Biochemist: How can a small helical protein grip a surface of carboxylates, polar groups and exposed tyrosines, much of which water already solvates well? That is the problem posed by this site on a septum formation-related domain-containing protein from Micrococcales.

The target is: MNTRRLGRLVGATVAAAGTIAAMSACGMLGGSVPTAEVGDCTNADDLNTQFTEFPTVDCSEEHDAEVFYKFEMPDGDFPGDDAISTEAEAQCTGDAFTDYVGVAYADSEIYANFVPPNEDTWNDNNDREVICILVLDGETTTGSLEGANR

The starting 70-residue minibinder is: NLEEETDELIERLFSLFLPRESRRRRRKGKHLFKQRVRNYYQRNGLKDEEEFYKWLLFQFIIFILKHLKK

This is the structural model for those sequences.
Amino acid sequence: MNTRRLGRLVGATVAAAGTIAAMSACGMLGGSVPTAEVGDCTNADDLNTQFTEFPTVDCSEEHDAEVFYKFEMPDGDFPGDDAISTEAEAQCTGDAFTDYVGVAYADSEIYANFVPPNEDTWNDNNDREVICILVLDGETTTGSLEGANR
Amino acid sequence: NLEEETDELIERLFSLFLPRESRRRRRKGKHLFKQRVRNYYQRNGLKDEEEFYKWLLFQFIIFILKHLKK
């Protein structure tokens, strides 16, 4: 668990004082891509801003969003934001949602959102990852929404 | 402002073209569509208002066609 968090902490590119320790990383020229783990708790408003590190909170604290699934877009040229959104919507409201929540998206009280790669991270960092996120509307929770059946 | 006008347009489009869907299903689809529009705006900003509305209406048509196939 902590090993994956170390990878995410390397990603601050704004100051140009990036990582200088990793021989194979070439950290001076690129940044890292924020990533998350299934079960990570967060807040939807924090995801609407730009972030260098995926914003998480302790799941025991009040929150309104939770990571429930991740998938990778096929390798190749950047397919465009619209194509990525179409695939992300299909994946994040499909079987992965039903399996995690226990109820199909159309019948659930819970909404879905996603954090996609963008053209810059796609081309510069080989970023293909789409992060699917459960979102509560007008309420918060503590703990996990896995198996919530609502 | 543009965000408020966009939200009103989306509300109107969903009411006109999906009147027979249950309130829940319409709300669920609308939430996804609004998120797509918000993401577009965050990436591109207010570069060209006419281009934005053309894009939005095109996305809505695609959304409806996919909805009808299901």

Structural biologist: The structures and all effects on binding are computed predictions, not measurements. Every substitution is in the binder, and each mutant is built on and compared with the reference, the best design so far.

Biochemist: Is binding lower or higher after arginine 38 to glutamine with glutamine 42 to leucine?

Structural biologist: Neither; predicted binding is essentially the same. On the binder's second helix, Arg38 grazes target Asn48 and Gln42 hydrogen-bonds to its backbone. The mutant sits differently, with Gln38 against target Val14 and Leu42 just reaching target Ala22.

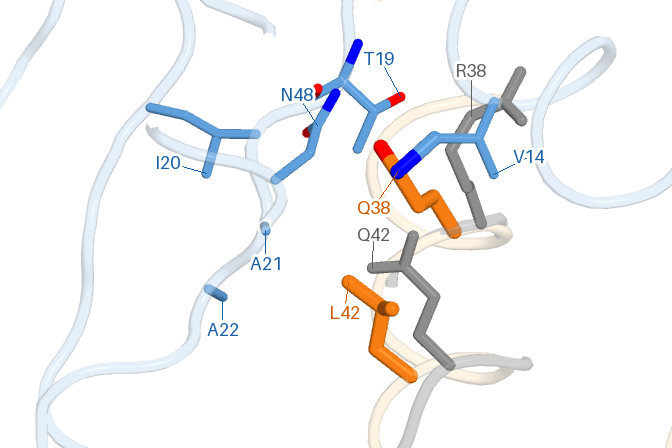
Arginine 38 to glutamine and glutamine 42 to leucine are overlaid near target Val14, Ala22 and Asn48, with old side chains gray, new ones orange and target residues blue. Here and below, any dashes link polar atoms that lie close in one sampled model; the text goes by what most predictions agree on, which may be fewer bonds.

Biochemist: True or false: glutamine 42 to leucine with glycine 45 to asparagine strengthens binding.

Structural biologist: False; modelled binding is essentially unchanged. Position 42 trades its hydrogen bond to target Asn48 for one from its own backbone to target Gln50, perhaps an even exchange. Loop position 45 makes no lasting contact either way.

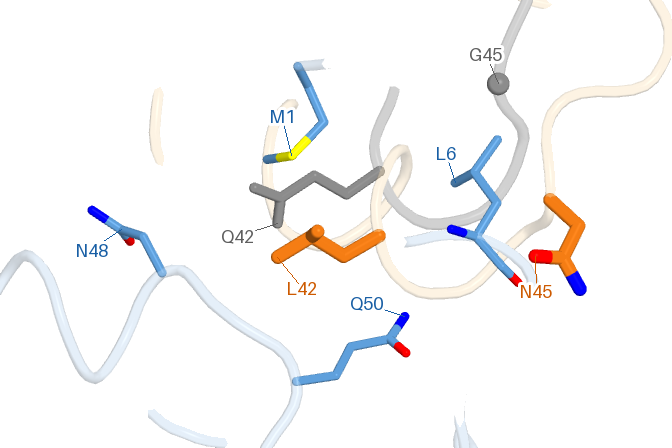
Glutamine 42 to leucine and glycine 45 to asparagine appear with target Asn48 and Gln50.

Biochemist: My colleague thinks arginine 36 to lysine with tryptophan 55 to arginine weakens binding. Does it?

Structural biologist: Yes, the prediction agrees. Binder Arg36 lies against target Ser85, hydrogen-bonds to target Thr86 and forms a salt bridge with target Glu89. Trp55, on the binder's third helix, contacts target Asp82. The mutant cannot be placed reliably, and I cannot apportion the loss.

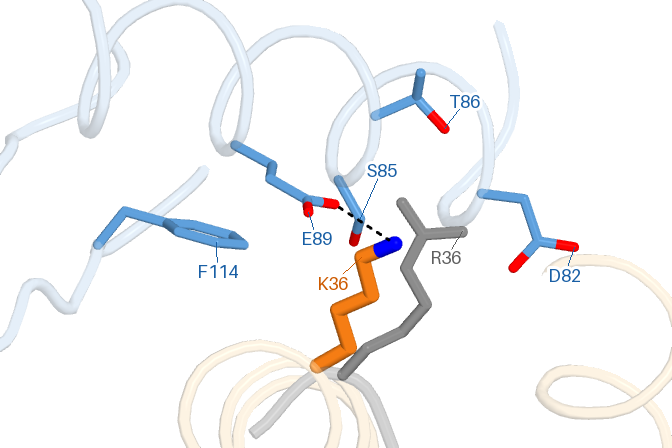
Arginine 36 to lysine appears with target Ser85, Thr86 and Glu89.

Biochemist: True or false: the arginine 43 to asparagine mutant binds less tightly than the reference.

Structural biologist: False; computed binding is roughly equal. The binder shifts, and this second-helix position exchanges a salt bridge with target Asp81 for a hydrogen bond. The charge seems dispensable here.

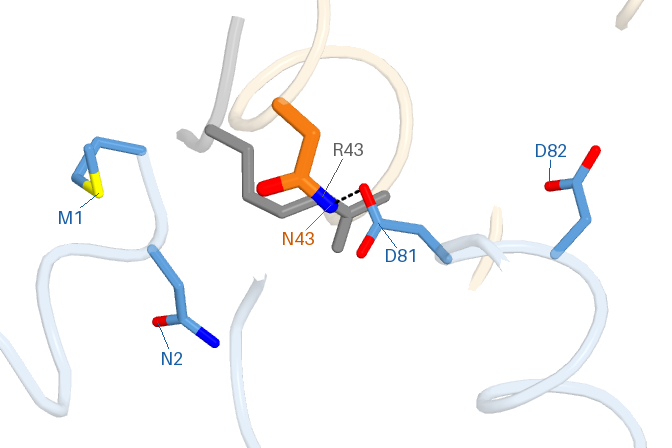
Arginine 43 to asparagine appears with target Asp81 and Asp82.

Biochemist: Is binding lower or higher after arginine 27 to tryptophan?

Structural biologist: Much lower, by prediction. Arg27, on the binder's second helix, rests against target Tyr111. A bulky, rigid indole may not fit where the flexible arginine does, though the mutant's placement is too uncertain to confirm that.

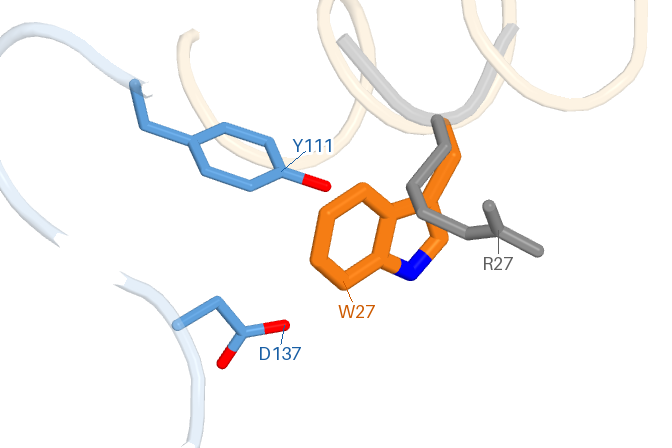
Arginine 27 to tryptophan is overlaid on the reference near target Tyr111 and Asp137.

Biochemist: True or false: lysine 28 to histidine with lysine 66 to methionine strengthens binding.

Structural biologist: False; predicted binding gets far weaker, with no dependable bound arrangement. Binder Lys28 lies against target Tyr105 and Tyr111 and hydrogen-bonds to the backbone of target Tyr105, Ser108 and Ile110. Histidine, shorter and mostly neutral, probably cannot replace that ammonium group. Binder Lys66 only brushes target Thr86, so I suspect position 28, without proof.

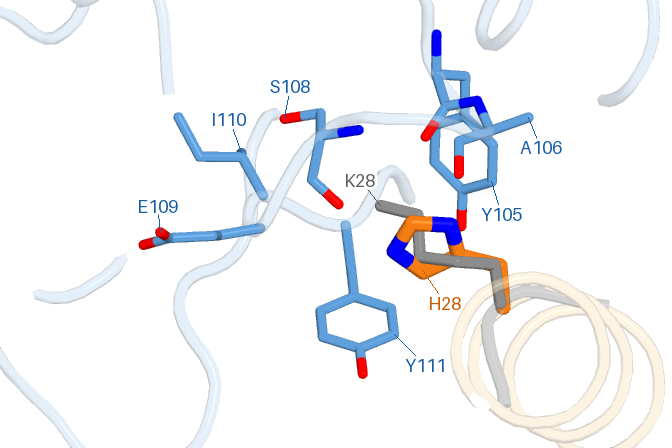
Lysine 28 to histidine is overlaid on the reference near target Tyr105, Ser108, Ile110 and Tyr111.

Biochemist: Does tryptophan 55 to lysine give poorer binding, as my colleague suspects?

Structural biologist: Yes, poorer binding is predicted, and the docking becomes uncertain. The indole both rests on target Asp82 and donates a hydrogen bond to it. A flexible positive charge apparently cannot replace that, even beside a carboxylate.

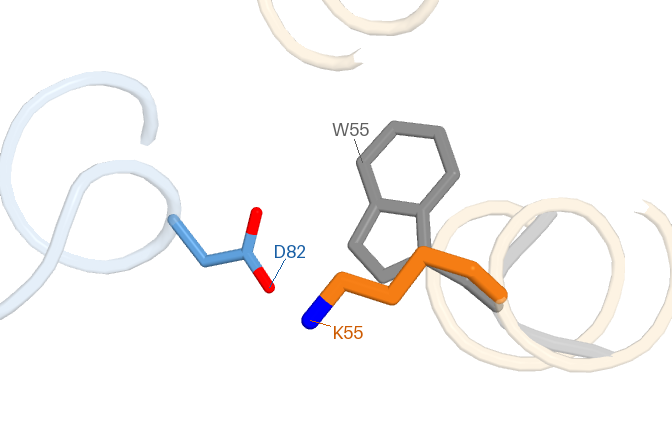
Tryptophan 55 to lysine is overlaid on the reference near target Asp82.

Biochemist: True or false: tryptophan 55 to serine with glutamine 59 to arginine binds less tightly than the reference.

Structural biologist: True, it is expected to bind less tightly. Both original third-helix residues hydrogen-bond to target Asp82. The new contacts are unresolved, but again an added positive charge does not appear to compensate for losing the indole.

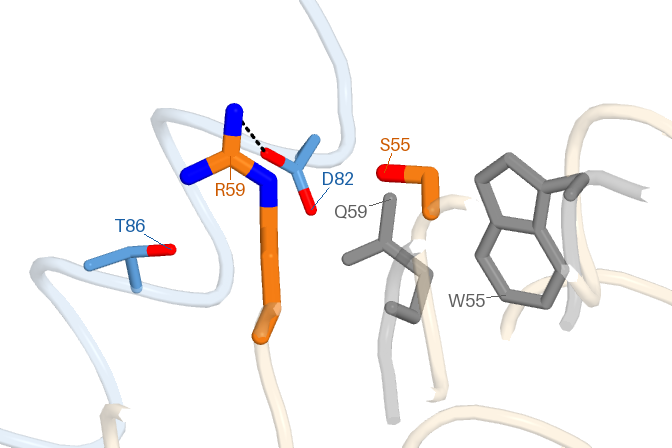
Tryptophan 55 to serine and glutamine 59 to arginine appear with target Asp82 and Thr86.

Biochemist: Does binding fall or rise after glutamine 35 to valine?

Structural biologist: Neither; it is modelled as about the same. This second-helix position loses its hydrogen bond to target Asn113 but nestles against target Asn113 and Phe114. Binder His31, Arg36 and Arg38 gain hydrogen bonds, possibly offsetting the loss. The starting design remains the reference.

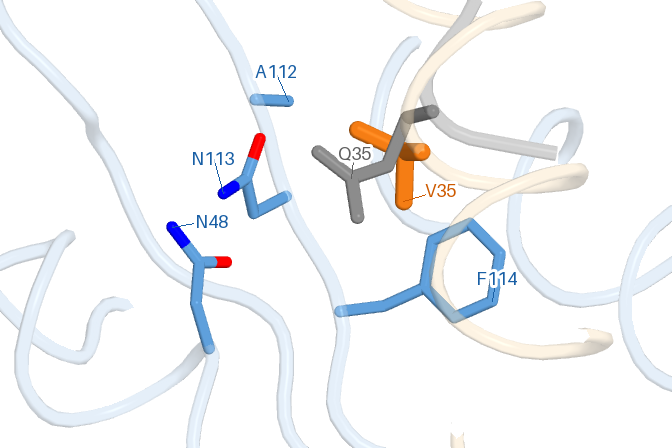
Glutamine 35 to valine appears with target Asn113 and Phe114.

Biochemist: True or false: histidine 31 to tyrosine with arginine 36 to glutamine improves binding.

Structural biologist: False; computed binding is far weaker, and no clear complex emerges. Binder His31 leans on target Tyr111, where a larger ring might crowd, and glutamine cannot keep the salt bridge to target Glu89. Either could be responsible.

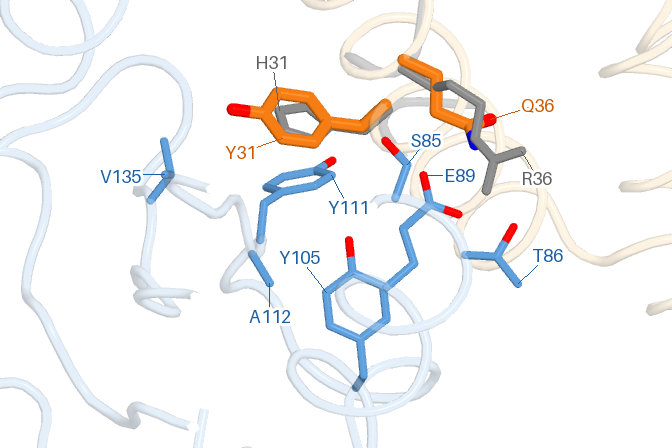
Histidine 31 to tyrosine and arginine 36 to glutamine are overlaid on the reference near target Glu89 and Tyr111.

Biochemist: My colleague expects poorer binding from leucine 32 to phenylalanine with lysine 66 to arginine. Do you agree?

Structural biologist: Yes, predicted binding falls. Leu32, on the binder's second helix, fits against target Thr93 and Tyr105, where phenylalanine may be too large. The mutant's geometry is uncertain, however, and position 66 could contribute.

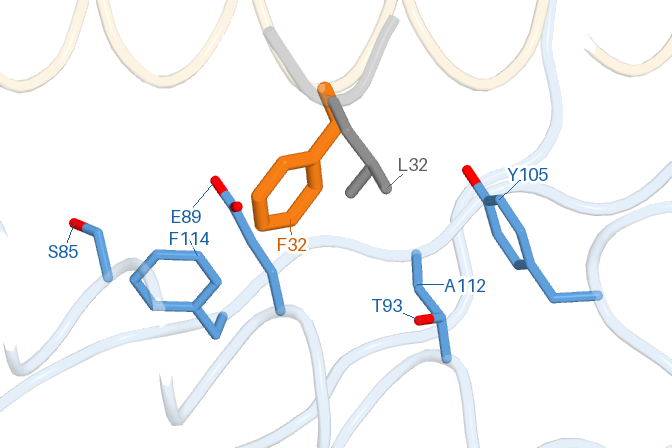
Leucine 32 to phenylalanine is overlaid on the reference near target Thr93 and Tyr105.

Biochemist: True or false: combining arginine 24 to glutamate, leucine 32 to glutamate and tryptophan 55 to lysine loosens binding.

Structural biologist: True, and the predicted loss is large, with no trustworthy placement. Binder Arg24 hydrogen-bonds to the backbone of target Asp107 and Ser108, and glutamate cannot act as such a donor. The mutant also brings negative charges toward an acidic surface and repeats the unfavorable Lys55.

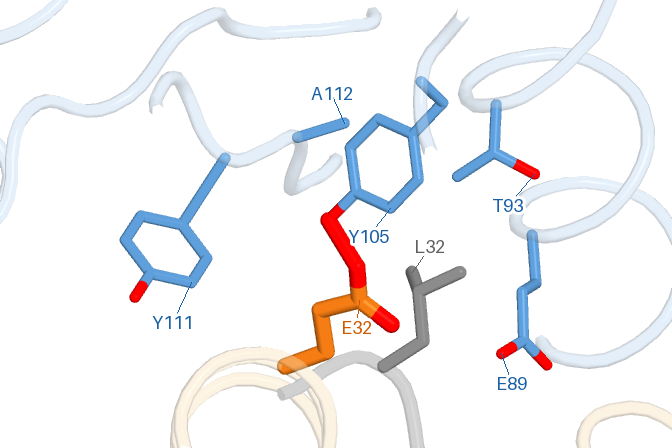
Leucine 32 to glutamate appears with target Glu89, Thr93 and Tyr105.

Biochemist: Is binding lower or higher after leucine 32 to phenylalanine with glutamine 59 to asparagine?

Structural biologist: Far lower, as modelled. The pair alters the packing against target Thr93 and Tyr105 and shortens the amide reaching target Asp82. No reliable structure results, but both mutants carrying Phe32 fare poorly, which casts suspicion on the ring.

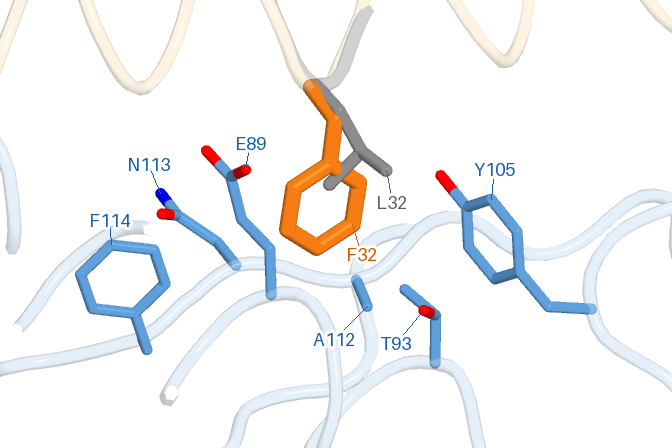
Leucine 32 to phenylalanine is overlaid on the reference near target Glu89, Thr93 and Tyr105.

Biochemist: True or false: glutamine 59 to asparagine alone strengthens binding.

Structural biologist: True, predicted binding improves greatly, and this becomes the reference. Asn59 keeps the hydrogen bond to target Asp82. Binder Leu32 and Phe63 now press against target Glu89, and binder Lys28 adds a backbone hydrogen bond to target Tyr105. The shorter amide may let the helices settle closer. This also implicates Phe32 in the preceding loss.

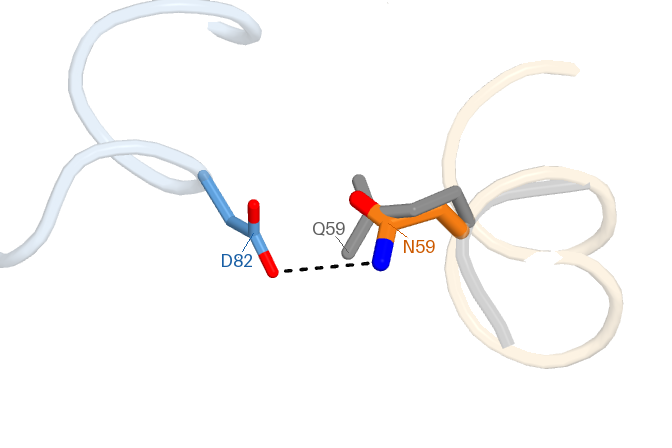
Glutamine 59 to asparagine is overlaid on the new complex near target Asp82.

Biochemist: Is my colleague correct that glutamate 3 to tryptophan, glutamine 35 to threonine and arginine 43 to histidine together weaken binding?

Structural biologist: Yes, computed binding is weaker. Position 3, on the binder's first helix, has no steady contact either way. Binder Thr35 touches target Asn113 and Phe114 without glutamine's hydrogen bond. His43 replaces salt bridges to target Asp81 and Asp82 with a hydrogen bond to the former and packing against target Pro116 and Asn118. The binder shifts, gaining contacts through its Arg38 and Asn39 but losing Arg24's packing against target Asp107. No single cause stands out.

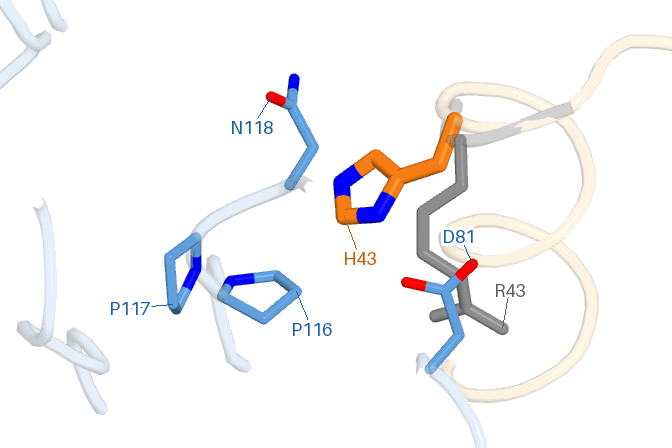
Arginine 43 to histidine is overlaid on the new complex near target Asp81, Pro116 and Asn118.

Biochemist: True or false: the mutant with tyrosine 41 to tryptophan, glutamine 42 to leucine and lysine 66 to alanine binds less tightly than the reference.

Structural biologist: False; it is predicted to bind more tightly, so all three carry forward. Where Gln42 only skims target Asn48, Leu42 lies against target Asn48 and Thr49, its backbone hydrogen-bonding to target Gln50. Binder position 41 still lacks a steady contact, and Ala66 largely gives up lysine's contact with target Thr86. Leucine's packing may help, but it brings no gain in two earlier combinations, so the credit stays with the set.

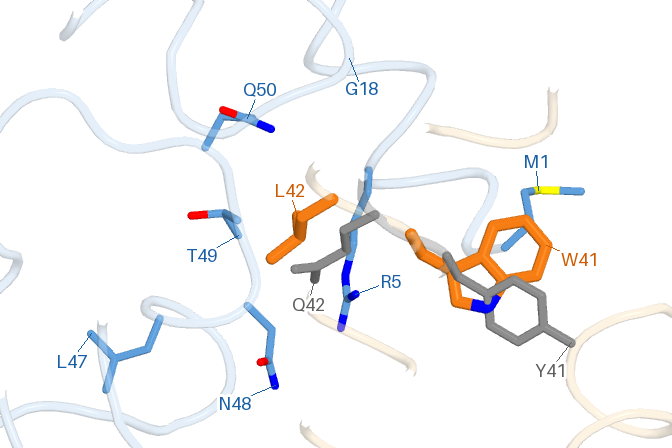
Glutamine 42 to leucine and tyrosine 41 to tryptophan appear with target Asn48, Thr49 and Gln50.

Biochemist: Is binding lower or higher after glutamine 35 to valine with arginine 38 to glutamine?

Structural biologist: Higher, by prediction, and both are kept. Val35 trades the hydrogen bond to target Asn113 for packing that extends to target Phe114, while Gln38 settles against target Asn48, which arginine hardly reaches. Binder Arg27 gains packing against target Tyr111, and binder Trp55 loses its packing against target Asp82. Each substitution appears earlier in a neutral mutant, so the benefit may depend on their pairing or on the new background.

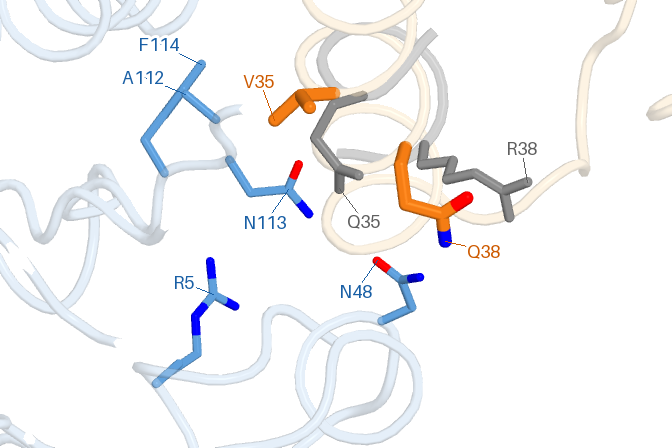
Glutamine 35 to valine and arginine 38 to glutamine appear with target Asn48, Asn113 and Phe114.

Biochemist: Which design is best overall?

Structural biologist: That one, with Val35, Gln38, Trp41, Leu42, Asn59 and Ala66. Its interface is confidently modelled, and its predicted binding is far better than the starting design's.

Its sequence is: NLEEETDELIERLFSLFLPRESRRRRRKGKHLFKVRVQNYWLRNGLKDEEEFYKWLLFNFIIFILAHLKK

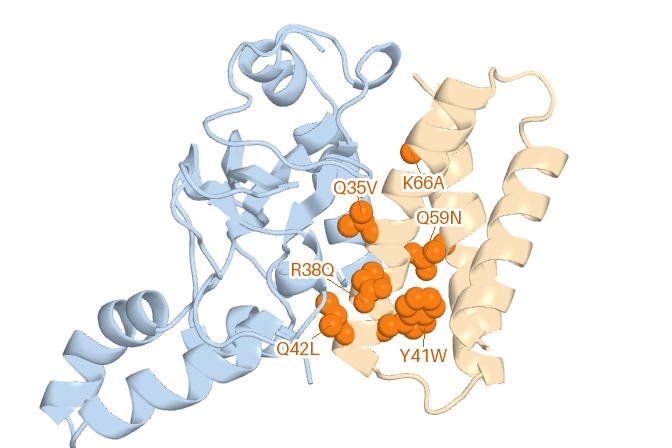
The final complex shows the target in pale blue, the binder in pale orange and the substituted side chains as orange spheres.

Biochemist: So what does this target want from a binder?

Structural biologist: The predictions favor a second helix presenting Arg27, Lys28 and His31 to target Tyr111, with the lysine also donating hydrogen bonds to the target backbone. They favor leucine at binder position 32, against target Glu89 and Thr93, and arginine at 36 to pair with that glutamate. Target Asp82 is best served by neutral donors from the third helix, the indole of Trp55 and the short amide of Asn59. Packing from binder Val35, Gln38 and Leu42 appears useful in combination, while position 43 tolerates asparagine in place of arginine.

They argue against tryptophan at binder position 27, phenylalanine at 32 and replacing Trp55, even with a positive charge. Less certainly, since those substitutions come in groups, they also disfavor replacing Lys28 or Arg36 and facing this acidic site with glutamates.